The target is an avidin family protein from Gammaproteobacteria.

Target sequence: MLATLREAVMQELIGEWVNQNGSHLRIESVDAAGEVRGTFQSAKGRAAQDRSYPVLGVANAEVVSFAVNFTDDDANLHSISTFSGRLDGATLHTLWVLARQYEDAERTKPTQPWNAFLVNADRFTKVG

Starting antibody Fv, numbered sequentially along each chain: VH: QVQLVQSGAEVKKPGASVKVSCKAFGYTFTYFHIHWVRQAPGQGLEWVGWINPYSGNTNYAQKFQGRVTMTRDTSISTAYMELSRLRSDDTAVYYCARDSYDGNELGIWGQGTMVTVSS VL: DIQMTQSPSSVSASVGDRVTIACRASESIIVSLNWYQQRPGKAPQLLIYAMSESHSGVPSRFSGSGSGTDFTLTINSLQPEDFATYYCQQYMDSPQTFGGGTKLEIK

Structure prediction before any mutation:
Amino acid sequence: MLATLREAVMQELIGEWVNQNGSHLRIESVDAAGEVRGTFQSAKGRAAQDRSYPVLGVANAEVVSFAVNFTDDDANLHSISTFSGRLDGATLHTLWVLARQYEDAERTKPTQPWNAFLVNADRFTKVG
Amino acid sequence: QVQLVQSGAEVKKPGASVKVSCKAFGYTFTYFHIHWVRQAPGQGLEWVGWINPYSGNTNYAQKFQGRVTMTRDTSISTAYMELSRLRSDDTAVYYCARDSYDGNELGIWGQGTMVTVSS
Amino acid sequence: DIQMTQSPSSVSASVGDRVTIACRASESIIVSLNWYQQRPGKAPQLLIYAMSESHSGVPSRFSGSGSGTDFTLTINSLQPEDFATYYCQQYMDSPQTFGGGTKLEIK
């Protein structure tokens, strides 16, 4: 009974979600163990806007964590976004971290490792 | 050098329309949204909306819905904001601003365009 | 709409002082808050984004803190160029909204 209720809550994640920037998160599956799979299409950056990137994550009832790997066959944006979120009705509230690969040889000293990280928040609303 | 350059000041009568331009330099125009923010004389900042120059998609504040149209011409790296059925309380400086590649912060601002609506 | 309330509306201070400016959201915005500086006759300039992240080139005397509904911009050891108007902005929900501003004046 509890597993059935948890599973029903996790199934609410399946579908298409849009954030405040117009980026699309499509959650295609959530299995019984809570494994989340889907795609992400960014509304920013030309390479990101033309492409869907794989999403892999985990869910536990109304809470979810997932990562977007911003690389595909043709392009590498040198970054990963990791989202931690909570489902609240038709809204998915997330806090995310963008990790970027270091750029350019001028960054030979690790005195600014936080320049490779950005923290922000996204709010996703379910479409249909 | 990254910058946004806006069209010059406008004086309009109530009921008219105004179209403000915002030309981008020094970066790939389609990679970032362009926001429009206005400021009435002696007042604070008010968000009007954004346009995604790649797709043409827009998001407007509800109070401007039906009166504002945001467009762009990617061949000349220029965004436009048109406000119709002008009223005296639309008198303001109108700014365009570029957000970030990864977020919503407005890191690059145009110089502003004064729009005066007088009866 | 999420309303942003700034306080104080103005403050007088001297070079070298520490100043705090408060911003309160009408509902939780988690960390979705930016701070801007506007000098008279100029466009706003970004100082802090995502509540506490410094924009490129912003002096370390500027810092942001808070979460949820209550946020603070702190300026340590004021400099002559810091006398300006400061705005907070939320971006959790549309329409994005700004606080009413805080004018920082030289004493």

Every structure and every verdict on binding here comes from computation, and none from experiment.

The first design, VH Y101E, is predicted to be helpful. The tyrosine in CDR-H3 simply rests against target G45. Glutamate keeps that contact and adds both a salt bridge to target R46 and a hydrogen bond to its backbone. This pairing of charges apparently outweighs the hydrogen bonds lost elsewhere to target A43 and Q49. The design becomes the incumbent, the best so far and the base for further substitutions.

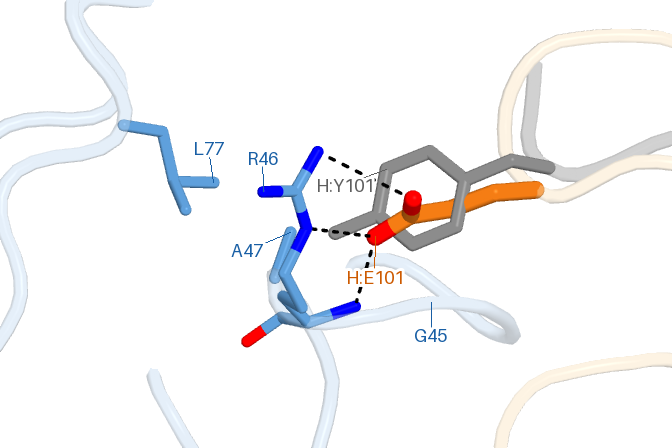
VH Y101E beside target G45 and R46, with the old side chain in gray, the new one in orange and target residues in blue. These views use one predicted model apiece and draw its polar contacts as dashes; the description keeps to bonds found in a majority of the models.

Combining VH W50Q and Y54T in CDR-H2 is predicted to be harmful. Glutamine does not replace the tryptophan's packing against target N21. Threonine touches target Q49 and hydrogen bonds to it, but gives up the tyrosine's bond to target D50. The pose shifts and VH Y31 leaves target G45, which suggests that one or both aromatic rings help seat the antibody. The incumbent stays.

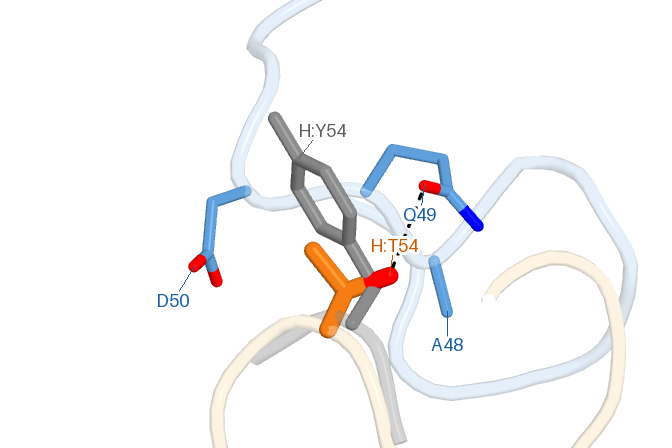
VH Y54T near target A48, Q49 and D50, with the old binder laid onto the new pose.

For VH F32Y alone, the prediction is very harmful. This CDR-H1 phenylalanine has no stable contact with the target, yet adding a hydroxyl leaves the antibody without a reliable placement. The contacts do not explain the result, and the substitution is dropped.

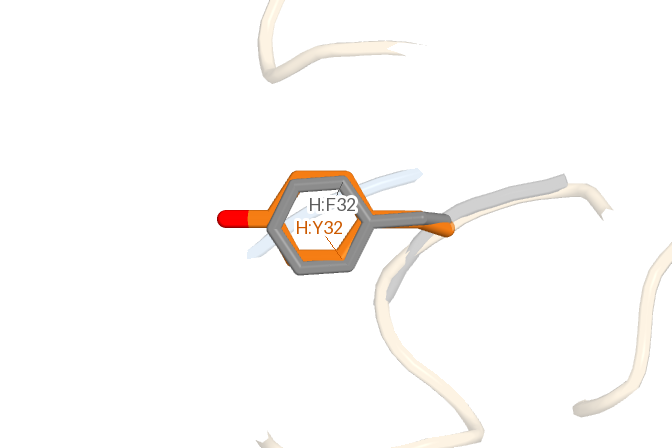
VH F32Y laid onto the earlier design's pose, with no target residue near enough to draw.

VH D102Y with VL M92L is predicted to help. The CDR-H3 aspartate lies against target L98, a hydrophobic neighbor for a charged group, whereas tyrosine covers both target W96 and L98. In CDR-L3, the change from methionine to leucine moves the contact from target A121 to R123. An aromatic ring on a nonpolar patch is a plausible source of the gain, though neither substitution is tested alone. Both enter the incumbent.

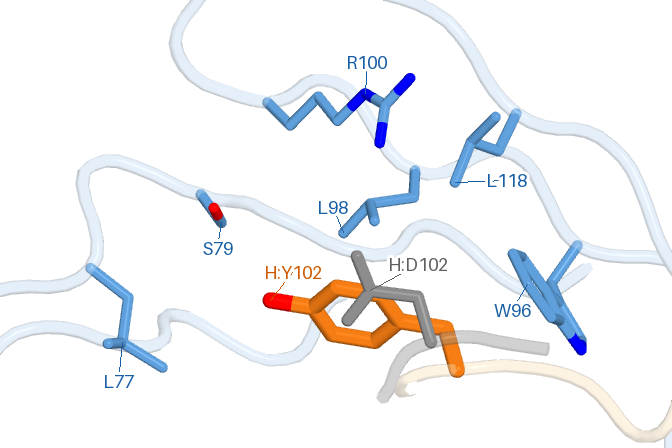
VH D102Y among target residues including W96, L98 and L118.

The next design pairs VH D99W with VH Y102W and is predicted to be severely harmful. It removes the salt bridge between VH D99 and target K44 and enlarges the ring facing target W96 and L98. No dependable pose emerges, so the lost charge and crowding in CDR-H3 are only possible causes. Neither substitution is kept.

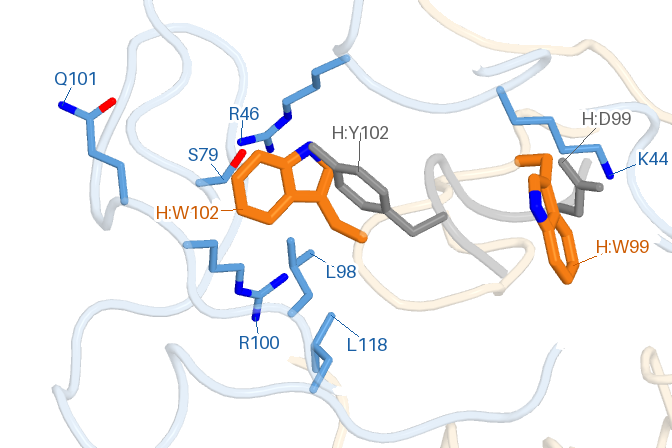
VH Y102W and D99W, with target residues including K44, L98 and L118.

Together, VH D99R, VH Y102Q, VL S32A and VL Y91F are predicted to do great harm. Arginine puts a positive charge where aspartate pairs with target K44, and glutamine takes the ring away from target W96 and L98. VL Y91, which hydrogen bonds to target N120, loses its hydroxyl, as does the lightly touching VL S32. Charge repulsion is a reasonable suspect, but the modelled complex is too uncertain to assign blame. The incumbent stands.

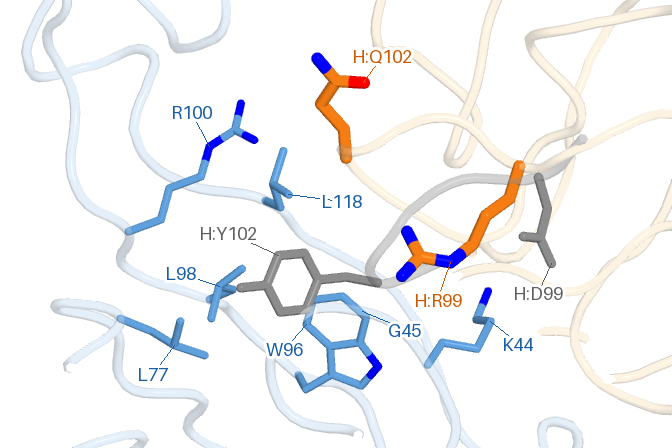
VH Y102Q and D99R laid onto the earlier design's pose, near target K44, W96 and L98.

VH E101F plus VL V31N is predicted to be strongly harmful. Phenylalanine still leans on target R46 but cannot make the glutamate's salt bridge or side-chain hydrogen bond. VL position 31 merely grazes the target with either residue. The antibody shifts, forming salt bridges to target E106 and R107 while losing the hydrogen bond from VH N104 to target N21. The design is set aside, and its result fits a preference for an acid at VH 101.

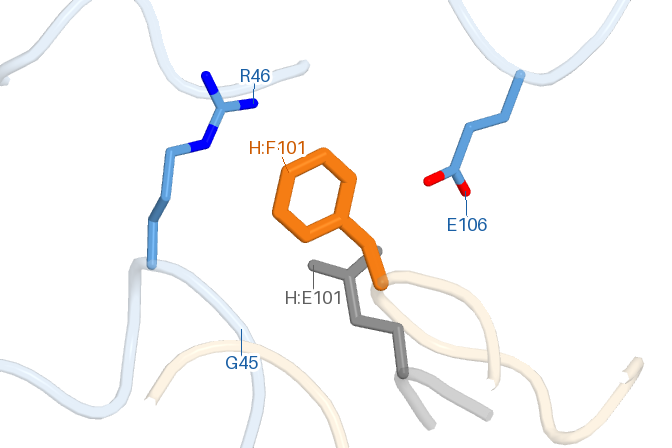
VH E101F with target G45, R46 and E106.

VH F32Y returns, now on an incumbent carrying VH Y102 and VL L92, and is predicted to be neutral. Neither ring holds a lasting target contact, although VL A50 loses its packing against target N120. The contrast with the earlier attempt suggests that a substitution's computed effect can depend on its background. Phenylalanine stays.

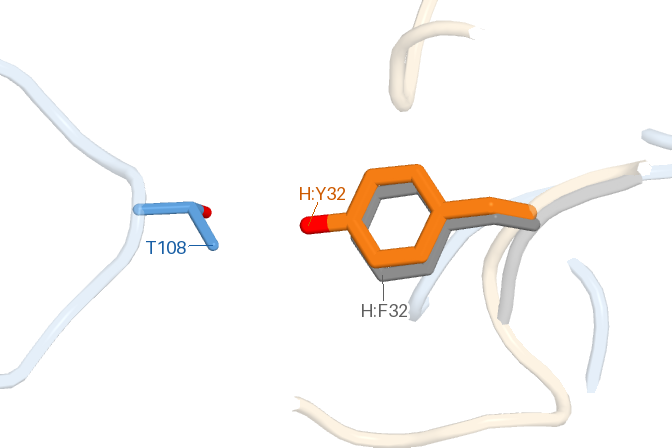
VH F32Y with target T108.

A design with VH H33Q and W50H comes out harmful in the prediction. VH H33 touches both target N21 and K44, while glutamine retains only K44. The smaller ring at VH 50 scarcely reaches target N21. The pose moves, and other CDR-H2 residues pick up that asparagine as VH N104 lets go of it. Both designs that replace VH W50 thus shift and fare worse, hinting that its broad ring matters, though neither isolates it. The incumbent is unchanged.

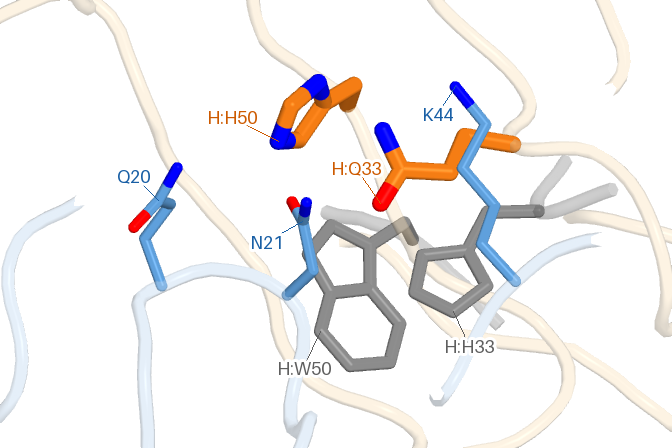
VH H33Q and W50H beside target Q20, N21 and K44.

The combination of VH H33S, VH E101H, VH N104Y and the framework substitution VL Y49F is predicted to be very harmful. The VH changes replace a ring against target N21 and K44, the acid paired with target R46, and a hydrogen-bond partner of target N21. VL Y49 only brushes target L118. Disturbing so many contacts at once may be why no trustworthy pose results. Nothing carries forward.

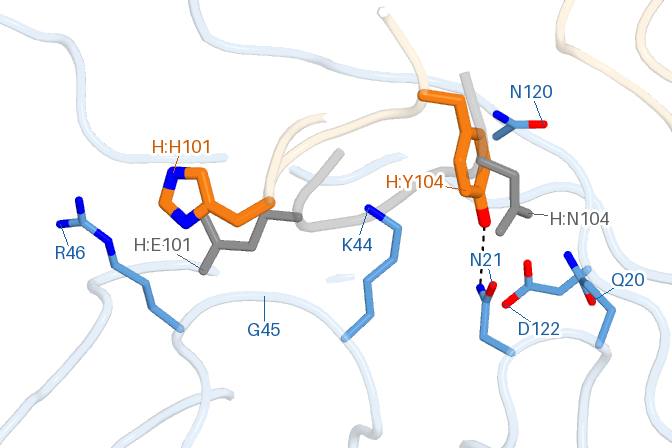
VH E101H and N104Y, with target residues including N21, K44 and R46.

With VH G103L and VL D93Y, the predicted effect is neutral. Leucine keeps the glycine's backbone hydrogen bond to target K44 and adds packing against target W96, L118 and N120. Tyrosine stays against target R123 but forfeits the aspartate's salt bridge. A gain and a loss may be cancelling, and the incumbent is retained.

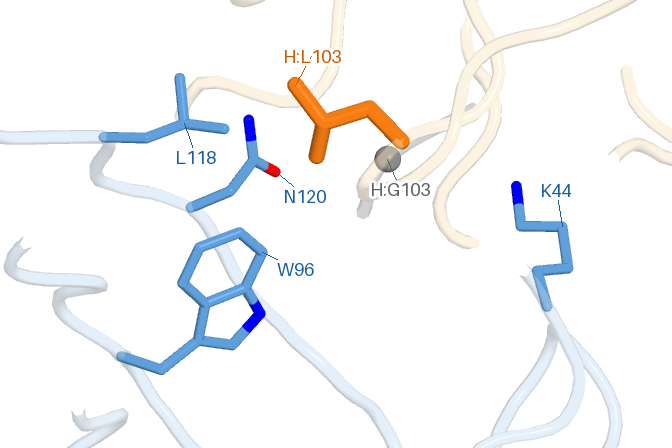
VH G103L with target K44, W96, L118 and N120.

VH H33F, VH G103T, VL V31I and VL Q96F are jointly predicted to be helpful. VH F33 keeps the histidine's contacts with target N21 and K44 and adds A43. VH T103 fits against target W96 and N120, although the glycine's backbone bond to target K44 is absent in this model. VL I31 turns a glancing touch into packing along target L95, V119 and N120, and VL F96 reaches target Q20 where glutamine has no regular partner. Each new side chain adds packing, so a better-filled interface is the likely explanation. All four join the incumbent.

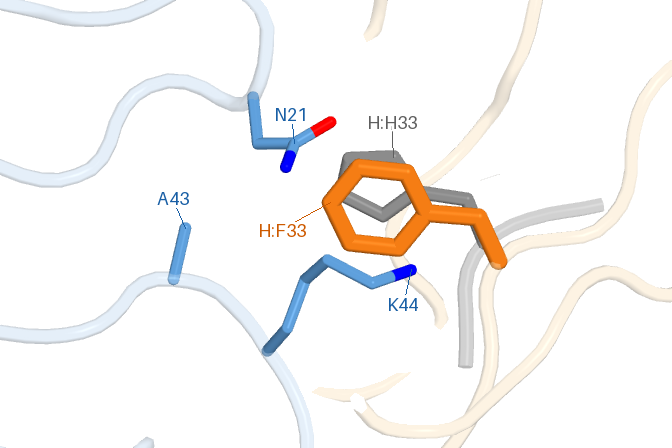
VH H33F next to target N21, A43 and K44.

For VH F32H, VH N52Y, VH Y102F and VL L92K, the prediction is severely harmful. In the incumbent, VH N52 hydrogen bonds to the backbone of target A43, VH Y102 lies against target L98, R107 and L118, and VL L92 spans target A121 to R123. VH F32 has no consistent contact. A bulky ring may not fit at VH 52, and lysine may repel target R123, but without a credible pose these remain guesses. The design is discarded.

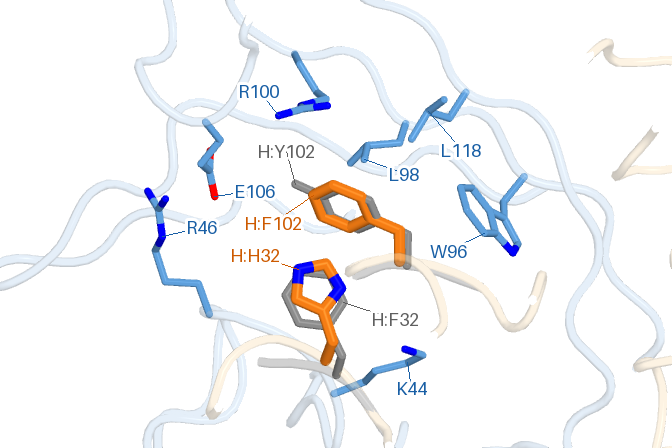
VH Y102F and F32H, with target residues including R46, L98 and L118.

VH Y31K alongside VL S32L is predicted to be harmful. VH Y31 rests on target G45 and R46 and shares a backbone hydrogen bond with G45. Lysine loses these contacts and brings a positive charge close to target R46, which probably repels it. VL L32 makes firmer contact with target A121 than serine does, but hydrogen bonds to target A43, R46 and D50 disappear as others form to G45 and Q49. The incumbent holds.

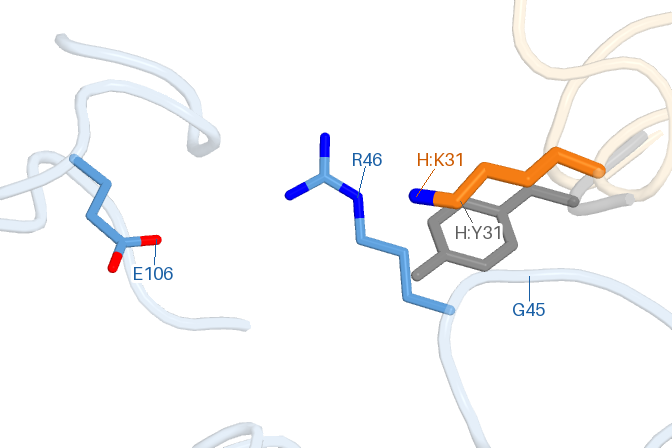
VH Y31K near target G45, R46 and E106.

Pairing VH Y31G with VL Y91T is predicted to be helpful. Glycine hardly meets target G45 and R46, and threonine exchanges the tyrosine's packing and hydrogen bond at target N120 for a backbone bond to target Q20. Neighbors take over with new hydrogen bonds: VH E101 to the backbone of target G45, VH N52 to target Q49, and VL S32 to target N120. Removing the rings may let these loops settle closer. Since the ring at VH 31 is dispensable here, any harm from the earlier lysine more plausibly reflects its charge. Both substitutions are adopted.

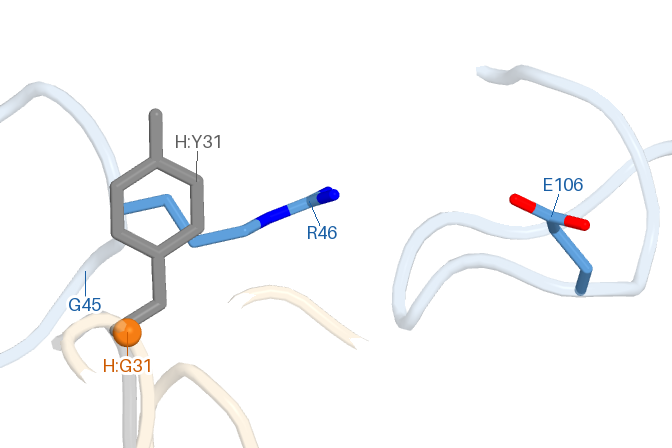
VH Y31G near target G45, R46 and E106.

VL S32A is predicted to be harmless, with no clear benefit. The CDR-L1 serine hydrogen bonds to target N120 and the backbone of A121, whereas alanine only skims them. Those bonds seem to add little net value, perhaps because water can satisfy the same groups. Serine is kept.

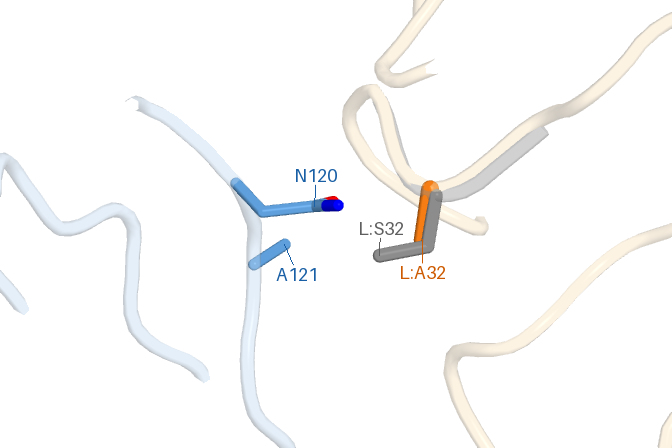
VL S32A beside target N120 and A121.

The best design overall carries VH Y31G, H33F, Y101E, D102Y and G103T with VL V31I, Y91T, M92L and Q96F. It is predicted to be far better than the starting antibody, and its interface is modelled with confidence.

Final sequence: VH: QVQLVQSGAEVKKPGASVKVSCKAFGYTFTGFFIHWVRQAPGQGLEWVGWINPYSGNTNYAQKFQGRVTMTRDTSISTAYMELSRLRSDDTAVYYCARDSEYTNELGIWGQGTMVTVSS VL: DIQMTQSPSSVSASVGDRVTIACRASESIIISLNWYQQRPGKAPQLLIYAMSESHSGVPSRFSGSGSGTDFTLTINSLQPEDFATYYCQQTLDSPFTFGGGTKLEIK

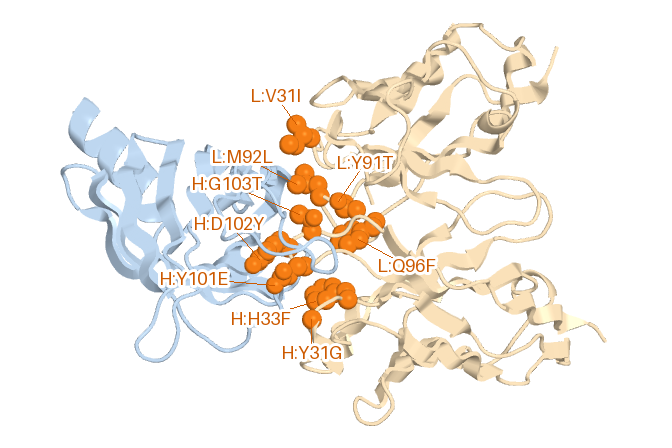
The whole final complex, with the target in pale blue, the binder in pale orange and side chains that differ from the start as orange spheres.

Against this target, the predictions favor acids facing the basic residues: VH E101 at target R46, VH D99 at target K44, and VL D93 and E27 at target R123. Only VH E101 is supported by a substitution made alone. Across the target's strands they favor close, largely nonpolar packing, with tyrosine at VH 102 against target L98 and L118, threonine at VH 103 against target W96 and N120, and aliphatic side chains at VL 31 and 92. Around target Q20 and N21 they favor aromatic rings at VH 33, VH 50 and VL 96, while VH N52, Y54 and N104 supply hydrogen bonds to the target's loops. Small residues at VH 31 and VL 91 are favored as a pair.

The predictions disfavor designs that put positive charge near target K44, R46 or R123, give up the CDR-H3 acids, or strip the rings from around target N21, although each of these warnings rests on substitutions made in combination.